A lone phenylalanine is the only aromatic residue at this site on a protein phosphatase from Rhodobacterales. It sits near the start of a helix lined with alanine, leucine and valine, and a nearby alanine-rich helix extends the nonpolar surface. The binder is a 91-residue minibinder that lays three strands across this patch.

The target sequence: MAVLRVGGGEVSIGPCAGRGGDFAGDLVTLLTGPPDLVLSLTESAEMERVGAAGLPEALAAAGVVWRHVPVRDYGAPEAGWPDAEAAARDVLARGGHVHVHCMAGCGRSGAAVLRLMVASGEAPAAALVRLRSVRPCAVETPAQYEWATTGSVWKR

The starting binder: QEFSEEEKRALRIAAEAYEKHKEEFEKKRKSAKKKKRVSLVVVEDRPDGRYIVIFSLSDDDYVEFNVLRKGGRSSVGPIRVSLEELRRYRR

Co-folded model of the target and the binder:
């Protein structure tokens, strides 16, 4: 799990809880000093395979806001992103903590974090270098980079 | 002493949570396999605050759990005990 400052708040990025076979232990880690919002980009079937189907219930029990924008592996977010972005940016603007994950916490999650950095006013190339300085695997494909850095094109 | 005072308090919180959620707990436990644990997350409201109990369950007579205070920055656990021993902490 890597952490960086974005838009006045804090973003953490990492793999899906349970990916290593210990969902309960990963959940303890996540909920001790919890984020204000968890943004999940993992598909529901992926979450089921690693024993993370219970993540939404656990977050609700802890009072953590959950936004789910499932994205195909090696893809970029399509449906539901504007609402999730607005929620994440509101948390960050008040100095809060947003946790972003997919399965590996690299491509899909990296694209989402980069998009938030650019939306906060960071120059795309410098933002990617800074993101990769704490999460070297962040942003796995050119399509993910294009989506993250050319949001005005996607809005079209 | 086998358990610290902090751990004994966590055991009492977990025992109360178990009793209040016994039907769901047992349903989840029965769905578990010997080598595949399932999780149950429950809220325990107490006079001094709200607690989150994270159970890790299998189909044996043991339970593993952690206790977090909602909004807290630390947890107590993991603690592993038999269900029989856990129930004694209710008293």
């Amino acid at each position: 799990m890597a952490v960086l400052r974005v838009g006045g708040g804090e973003v953490s990025i990492g793999p899906c809880a349970g990916r290593g076979g210990d969902f309960a232990g990963d959940l303890v880690t996540l909920l001790t000093g919890p984020p204000d919002l968890v943004l999940s980009l993992t598909e529901s079937a992926e979450m089921e395979r690693v024993g993370a189907a219970g993540l939404p219930e656990a977050l609700a029990a802890a009072g953590v806001v959950w936004r789910h924008v499932p994205v195909r592996d090696y893809g970029a977010p399509e449906a539901g992103w504007p609402d999730a972005e607005a929620a994440a940016r509101d948390v960050l603007a008040r100095g809060g903590h947003v946790h972003v994950h997919c399965m590996a916490g690299c491509g899909r999650s990296g694209a989402a974090v980069l998009r938030l950095m650019v939306a906060s006013g960071e120059a795309p190339a410098a933002a990617l270098v800074r993101l990769r300085s704490v999460r070297p695997c962040a942003v796995e494909t050119p399509a993910q980079y294009e989506w993250a850095t050319t949001g005005s094109v996607w809005k079209r | 002493q086998e358990f610290s005072e902090e751990e004994k308090r966590a055991l009492r919180i977990a025992a109360e949570a178990y009793e209040k959620h016994k039907e769901e707990f047992e349903k989840k436990r029965k769905s578990a396999k010997k080598k595949k644990r399932v999780s149950l997350v429950v809220v325990e409201d107490r006079p001094d605050g709200r607690y989150i109990v994270i159970f890790s369950l299998s189909d044996d007579d043991y339970v593993e759990f952690n206790v977090l205070r909602k909004g807290g920055r630390s947890s107590v656990g993991p603690i592993r005990v038999s269900l029989e021993e856990l129930r004694r902490y209710r008293r």

All structures here are predicted, and each effect comes from comparing computed interfaces, with nothing measured.

At the start, the binder's first strand sets S39, V41 and V43 against the target's F23, A58 and A61, respectively. On the second strand, I52 meets the target's A62, and I54 covers its A24, L27 and V28. On the third, N66 touches the target's V28, and L68 its L31 and T32. Substitutions are always in the binder, and each design is compared with the parent, the best design so far.

## Design 1: V41F

V41F is predicted to weaken binding. Valine rests on the target's A58, whereas phenylalanine leaves it for the target's G54. The binder's I52 and K70 pick up the target's A61 and A62, respectively, but this does not compensate. The ring is probably too large for the spot valine fills, and the parent stays.

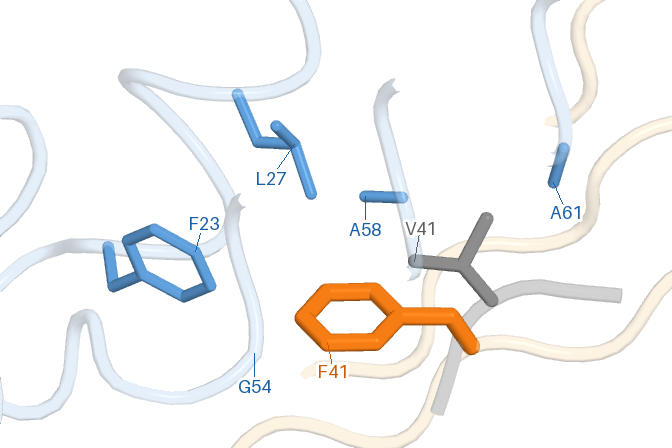
V41F near the target's F23, L27, G54, A58 and A61, with the old side chain gray, the new one orange and target residues blue. In every panel, a dashed line is a polar contact in that particular model; only those that persist from model to model count as bonds in the text.

## Design 2: V43M+I54F

V43M+I54F comes out far behind in the prediction. In the parent, V43 touches the target's A61, and I54 lies over the target's A24, L27 and V28. The variant has no reliable docked structure to inspect. Both replacements are larger and could crowd the interface, but their effects cannot be separated.

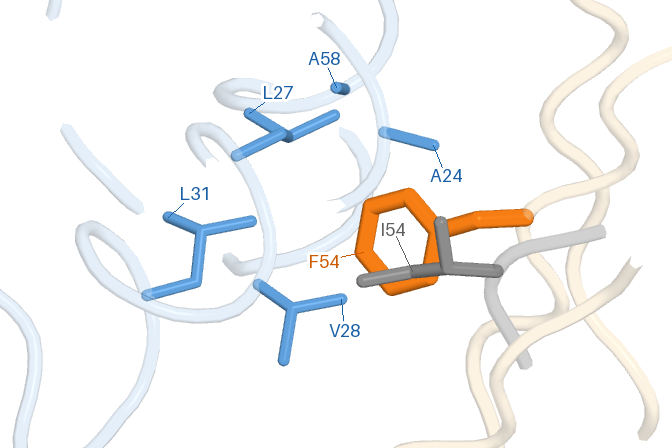
I54F with the target's A24, L27, V28, L31 and A58.

## Design 3: K36G+N66Y

K36G+N66Y is predicted to strengthen binding. Asparagine at 66 reaches only the target's V28, while tyrosine spreads over A24, G25 and V28. A flat ring suits a helix face where alanine and glycine leave room, which may outweigh the loss of contact between the binder's L68 and the target's T32.

Loop position 36 has no lasting target contact as lysine or glycine, though glycine could help by freeing the backbone. Neither change is tested alone, and both enter the new parent.

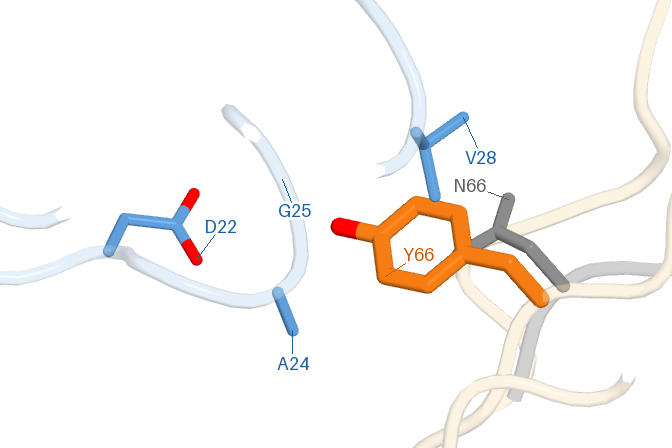
N66Y beside the target's D22, A24, G25 and V28.

## Design 4: I54M+G72Q

I54M+G72Q is far inferior by the score, and the prediction settles on no clear complex. Methionine replaces a branched side chain on the target's A24, L27 and V28 with a longer, floppier one. Glutamine replaces a loop glycine whose backbone hydrogen-bonds to the target's G33, and may restrict that loop's shape. Either could be responsible.

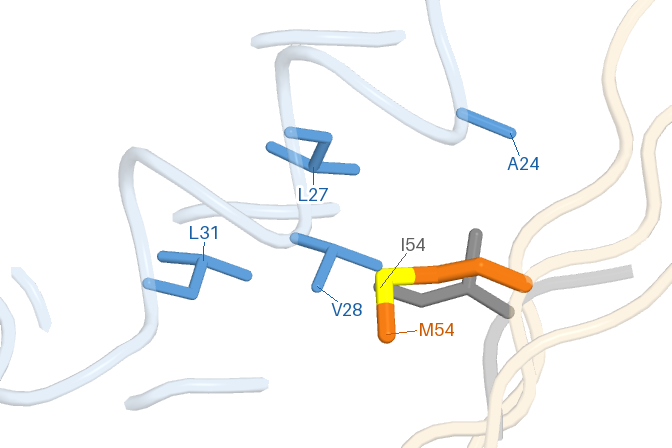
I54M among the target's A24, L27, V28 and L31.

## Design 5: Y66K+R73K

The prediction puts Y66K+R73K well behind the parent. The binder's R73 only grazes the target's T32 and G33, and lysine keeps its charge. At 66, a ring covering the target's A24, G25 and V28 gives way to a charged chain. That looks like the costlier change, though with no dependable placement of the variant it remains an inference.

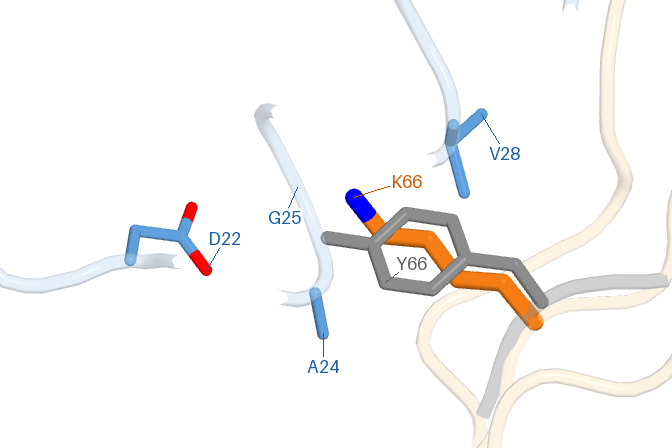
Y66K with the target's D22, A24, G25 and V28.

## Design 6: I54W

I54W is predicted to be very harmful. Isoleucine fits against the target's A24, L27 and V28, and with tryptophan the binder no longer docks convincingly. Here a single substitution is enough to do the damage. Both residues are hydrophobic, so the likely problem is shape: the double ring may hold the sheet away from the helix.

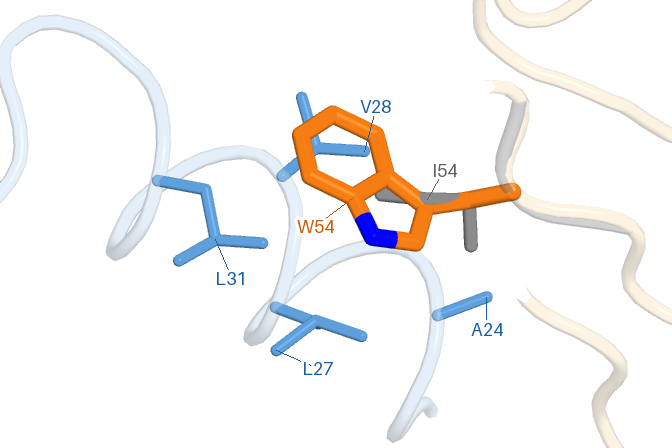
I54W, with the variant laid onto the parent's pose, by the target's A24, L27, V28 and L31.

## Design 7: S39V

S39V comes out ahead in the prediction. Serine touches only the target's F23, while valine reaches F23, A24 and L27. Trading a hydroxyl for a branched hydrocarbon plausibly suits this greasy corner, and valine is also at home in a strand.

Other contacts shift too. The binder's V41, L68 and K70 gain the target's A61, T32 and P34, respectively, while its V43, I52 and I54 let go of the target's A61, A62 and A24. This design becomes the parent.

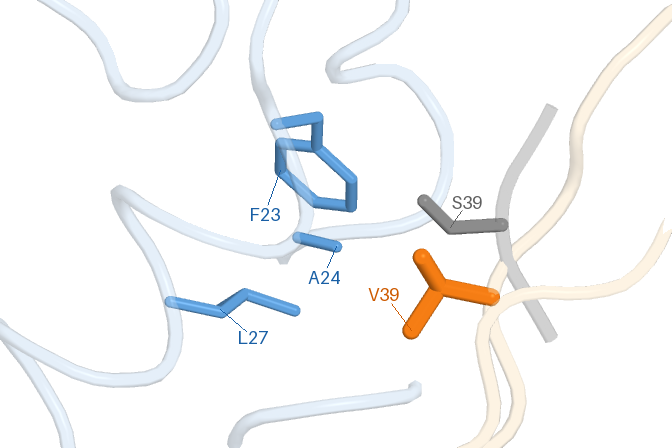
S39V against the target's F23, A24 and L27.

## Design 8: E24P+V39A

E24P+V39A is predicted to weaken binding sharply. Alanine at 39 keeps the target's F23 but loses A24 and L27, and several neighboring contacts revert to their earlier arrangement. The binder's E24 sits near the target's E57, a like-charge pairing that proline removes. Any relief is evidently outweighed, perhaps by the thinner packing at 39, perhaps by proline disrupting the binder's first helix.

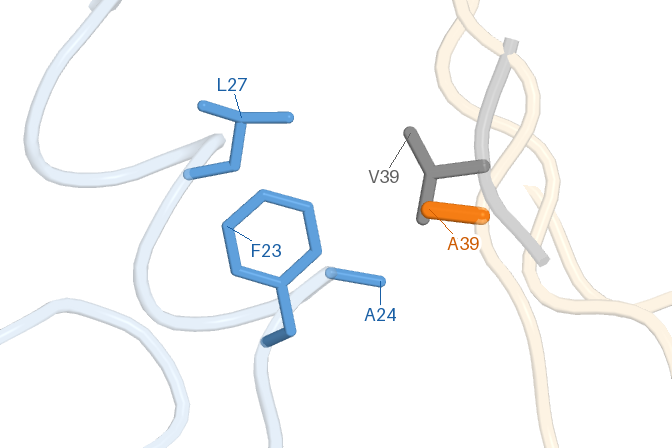
V39A facing the target's F23, A24 and L27.

## Design 9: V41P+Y66A

By the score, V41P+Y66A is greatly inferior, and it yields no trustworthy complex. In this parent, V41 lies on the target's A58 and A61, and Y66 on the target's V28. Proline removes a backbone hydrogen-bond donor from a strand, and alanine strips away the ring, so both the fold and the packing may suffer.

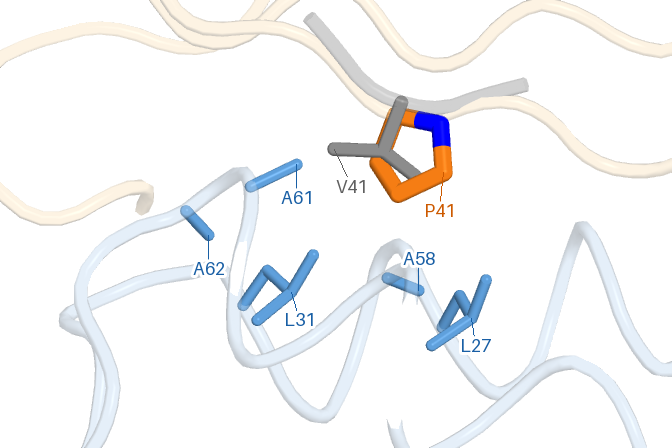
V41P, with the variant overlaid on the parent's pose, near the target's L27, L31, A58, A61 and A62.

## Design 10: S74D

S74D is predicted to be harmless, with no clear benefit either. Serine and aspartate both just brush the target's T32. This loop position probably stays exposed enough for water to accommodate the new charge. The parent keeps its serine.

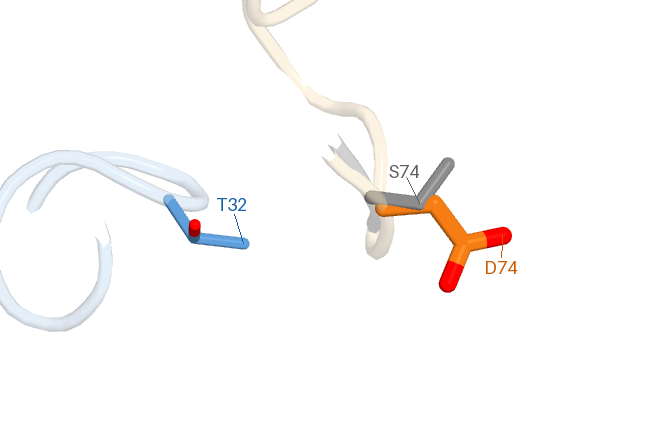
S74D next to the target's T32.

## Design 11: K28N+R73D

K28N+R73D falls behind in the prediction. The binder's K28, on its first helix, forms a salt bridge with the target's E57, and the shorter, neutral asparagine makes no stable contact. Position 73 stays peripheral, skimming the target's T32 as arginine and T32 and G33 as aspartate.

Nearby, the backbone bond to the target's G33, made by the binder's G71 in this parent, passes to G72, and the binder's K70 leaves the target's P34. The missing salt bridge is a plausible cause, but the rearranged loop could also contribute.

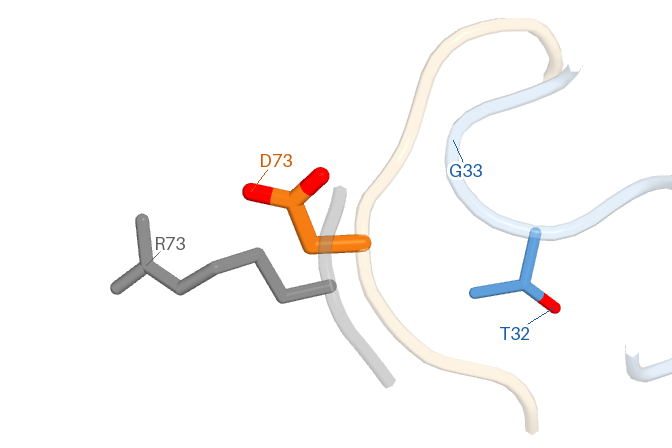
R73D beside the target's T32 and G33.

## Design 12: I54Y+Y66F

I54Y+Y66F is predicted to weaken binding severely, leaving the binder's placement uncertain. Y66F removes only a hydroxyl from the ring on the target's V28. I54Y puts a bulky ring where isoleucine meets the target's L27 and V28. Given the result with tryptophan, position 54 is the stronger suspect.

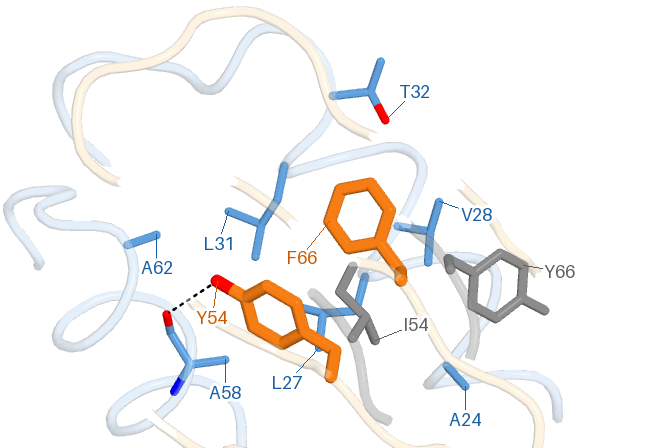
I54Y and Y66F with the target's A24, L27, V28, L31, T32, A58 and A62.

## Design 13: K35P+S75P

K35P+S75P is predicted to be helpful. Serine at 75 hardly reaches the target's V28, while proline settles its nonpolar ring against it. Position 35 holds no steady contact before or after, but the binder's adjacent G36 now makes backbone hydrogen bonds with the target's F23 and A24. The binder's I54 also gains the target's L31.

Proline restricts the backbone, so these changes may hold two loops in shapes that suit the target. They share the credit, and both pass into the new parent.

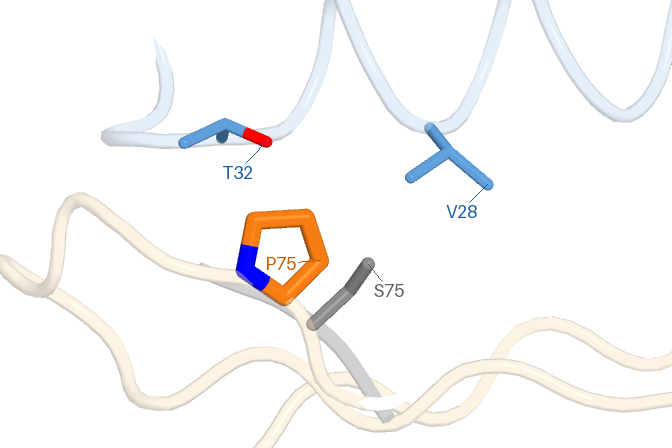
S75P by the target's V28 and T32.

## Design 14: R37F+L68A

R37F+L68A lands far behind in the prediction. Arginine at 37 lightly touches the target's G21, F23, R49, V50 and G51, whereas phenylalanine rests on G51 alone. Leucine at 68 covers the target's L31 and T32, but alanine only skims V28 and T32.

The binder's V41 and I52 gain contact with the target's L31, yet its G36 loses both backbone bonds and its V39 loses the target's L27. Thinner packing at 68 and a disturbed loop around 37 may both matter.

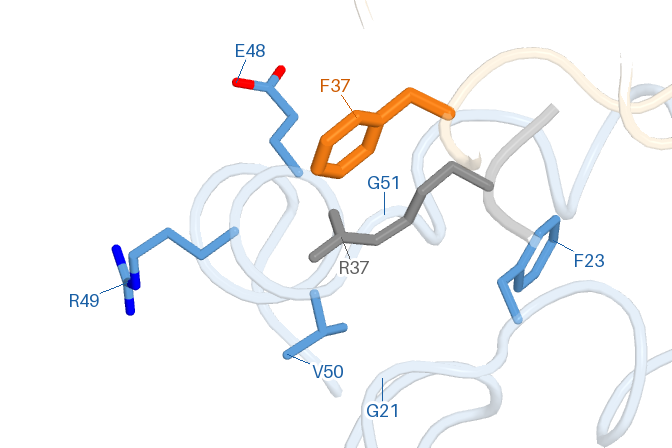
R37F near the target's G21, F23, E48, R49, V50 and G51.

## Design 15: R37Q

R37Q is inferior by the score. Glutamine keeps none of arginine's light contacts as a steady interaction, and the binder's G36 again loses its bonds to the target's F23 and A24. The binder's V38 moves onto the target's F23, A24 and L27, while V39 leaves that phenylalanine. Both replacements at 37 coincide with the loss of those bonds, suggesting that arginine helps position the loop despite touching the target so lightly.

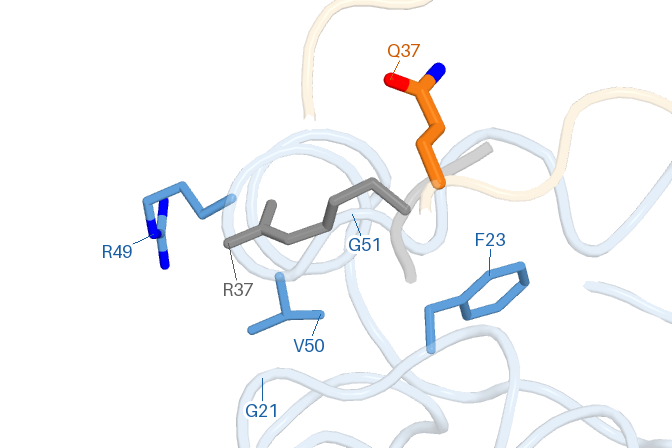
R37Q with the target's G21, F23, R49, V50 and G51.

## Design 16: L68Y+R73E

L68Y+R73E is predicted to do serious harm, and no credible docked structure emerges. Tyrosine may be too bulky for leucine's seat on the target's L31 and T32. Glutamate reverses the charge at 73, which only grazes the target's T32. The earlier design with an acid at 73 also fell behind, so a charge effect cannot be excluded.

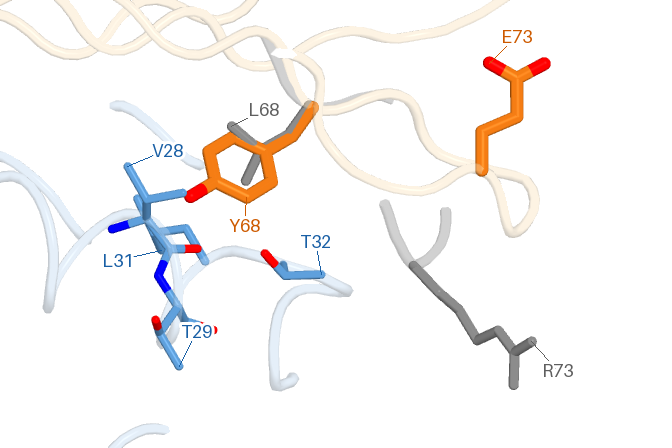
L68Y and R73E, with the variant laid onto the parent's pose, by the target's V28, T29, L31 and T32.

## Design 17: V41L+L68Q

V41L+L68Q comes out a long way behind in the prediction. At 41, leucine shifts the contact from the target's A58 and A61 to A61 and A62. At 68, polar glutamine gives up the target's L31 and makes only glancing contact with V28 and T32. The binder's V39, I52 and I54 also lose the target's L27, P34 and L31, respectively, suggesting that the pair loosens packing across the sheet.

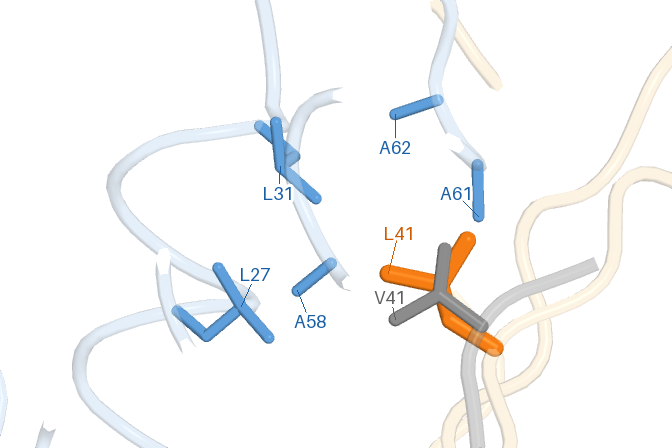
V41L among the target's L27, L31, A58, A61 and A62.

## Design 18: I52L+L68E

I52L+L68E is predicted to weaken binding greatly, with no well-defined complex. I52L moves the branch point of a side chain that now rests on the target's P34. L68E brings a negative charge to the target's L31 and T32. Burying that charge seems the larger cost, although the two changes are not tested apart.

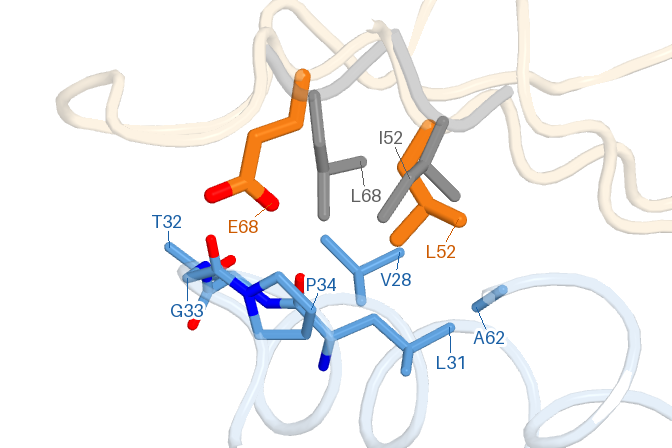
I52L and L68E, with the variant overlaid on the parent's pose, near the target's V28, L31, T32, G33, P34 and A62.

## What the target wants

The best overall is design 13, which carries K35P+K36G+S39V+N66Y+S75P. It comes out far ahead of the start in the prediction, with a confidently modelled interface.

Its sequence: QEFSEEEKRALRIAAEAYEKHKEEFEKKRKSAKKPGRVVLVVVEDRPDGRYIVIFSLSDDDYVEFYVLRKGGRSPVGPIRVSLEELRRYRR

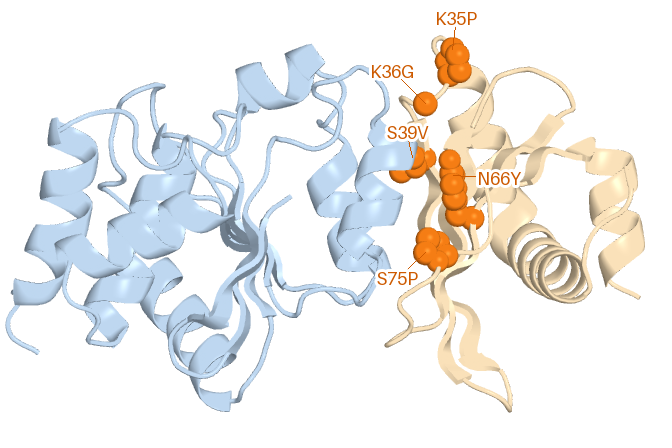
The final complex, with the target pale blue, the binder pale orange and side chains that differ from the start as orange spheres.

The predictions favor a sheet of compact, branched hydrophobic residues. The binder's V39 covers the target's F23, A24 and L27, and its V41 and V43 lie along the target's A58, A61 and A62. The binder's I52 meets the target's P34, its I54 the target's L27, V28 and L31, and its L68 the target's L31 and T32. The one strand position where an added ring is part of a gain is 66, beside the target's V28.

Around this core, the predictions favor loops that offer backbone hydrogen bonds, from the binder's G36 to the target's F23 and A24 and from its G71 to the target's G33. They also favor prolines at binder positions 35 and 75, arginine at 37, and probably lysine at 28 to pair with the target's E57. Position 74 tolerates an acid.

The clearest things to avoid are large rings at binder positions 41 and 54, and glutamine at 37. Paired substitutions also argue, less directly, against shrinking 39 or 66, putting a charge at 66, placing proline in the first helix or strand, or replacing L68 with something smaller, bulkier or polar.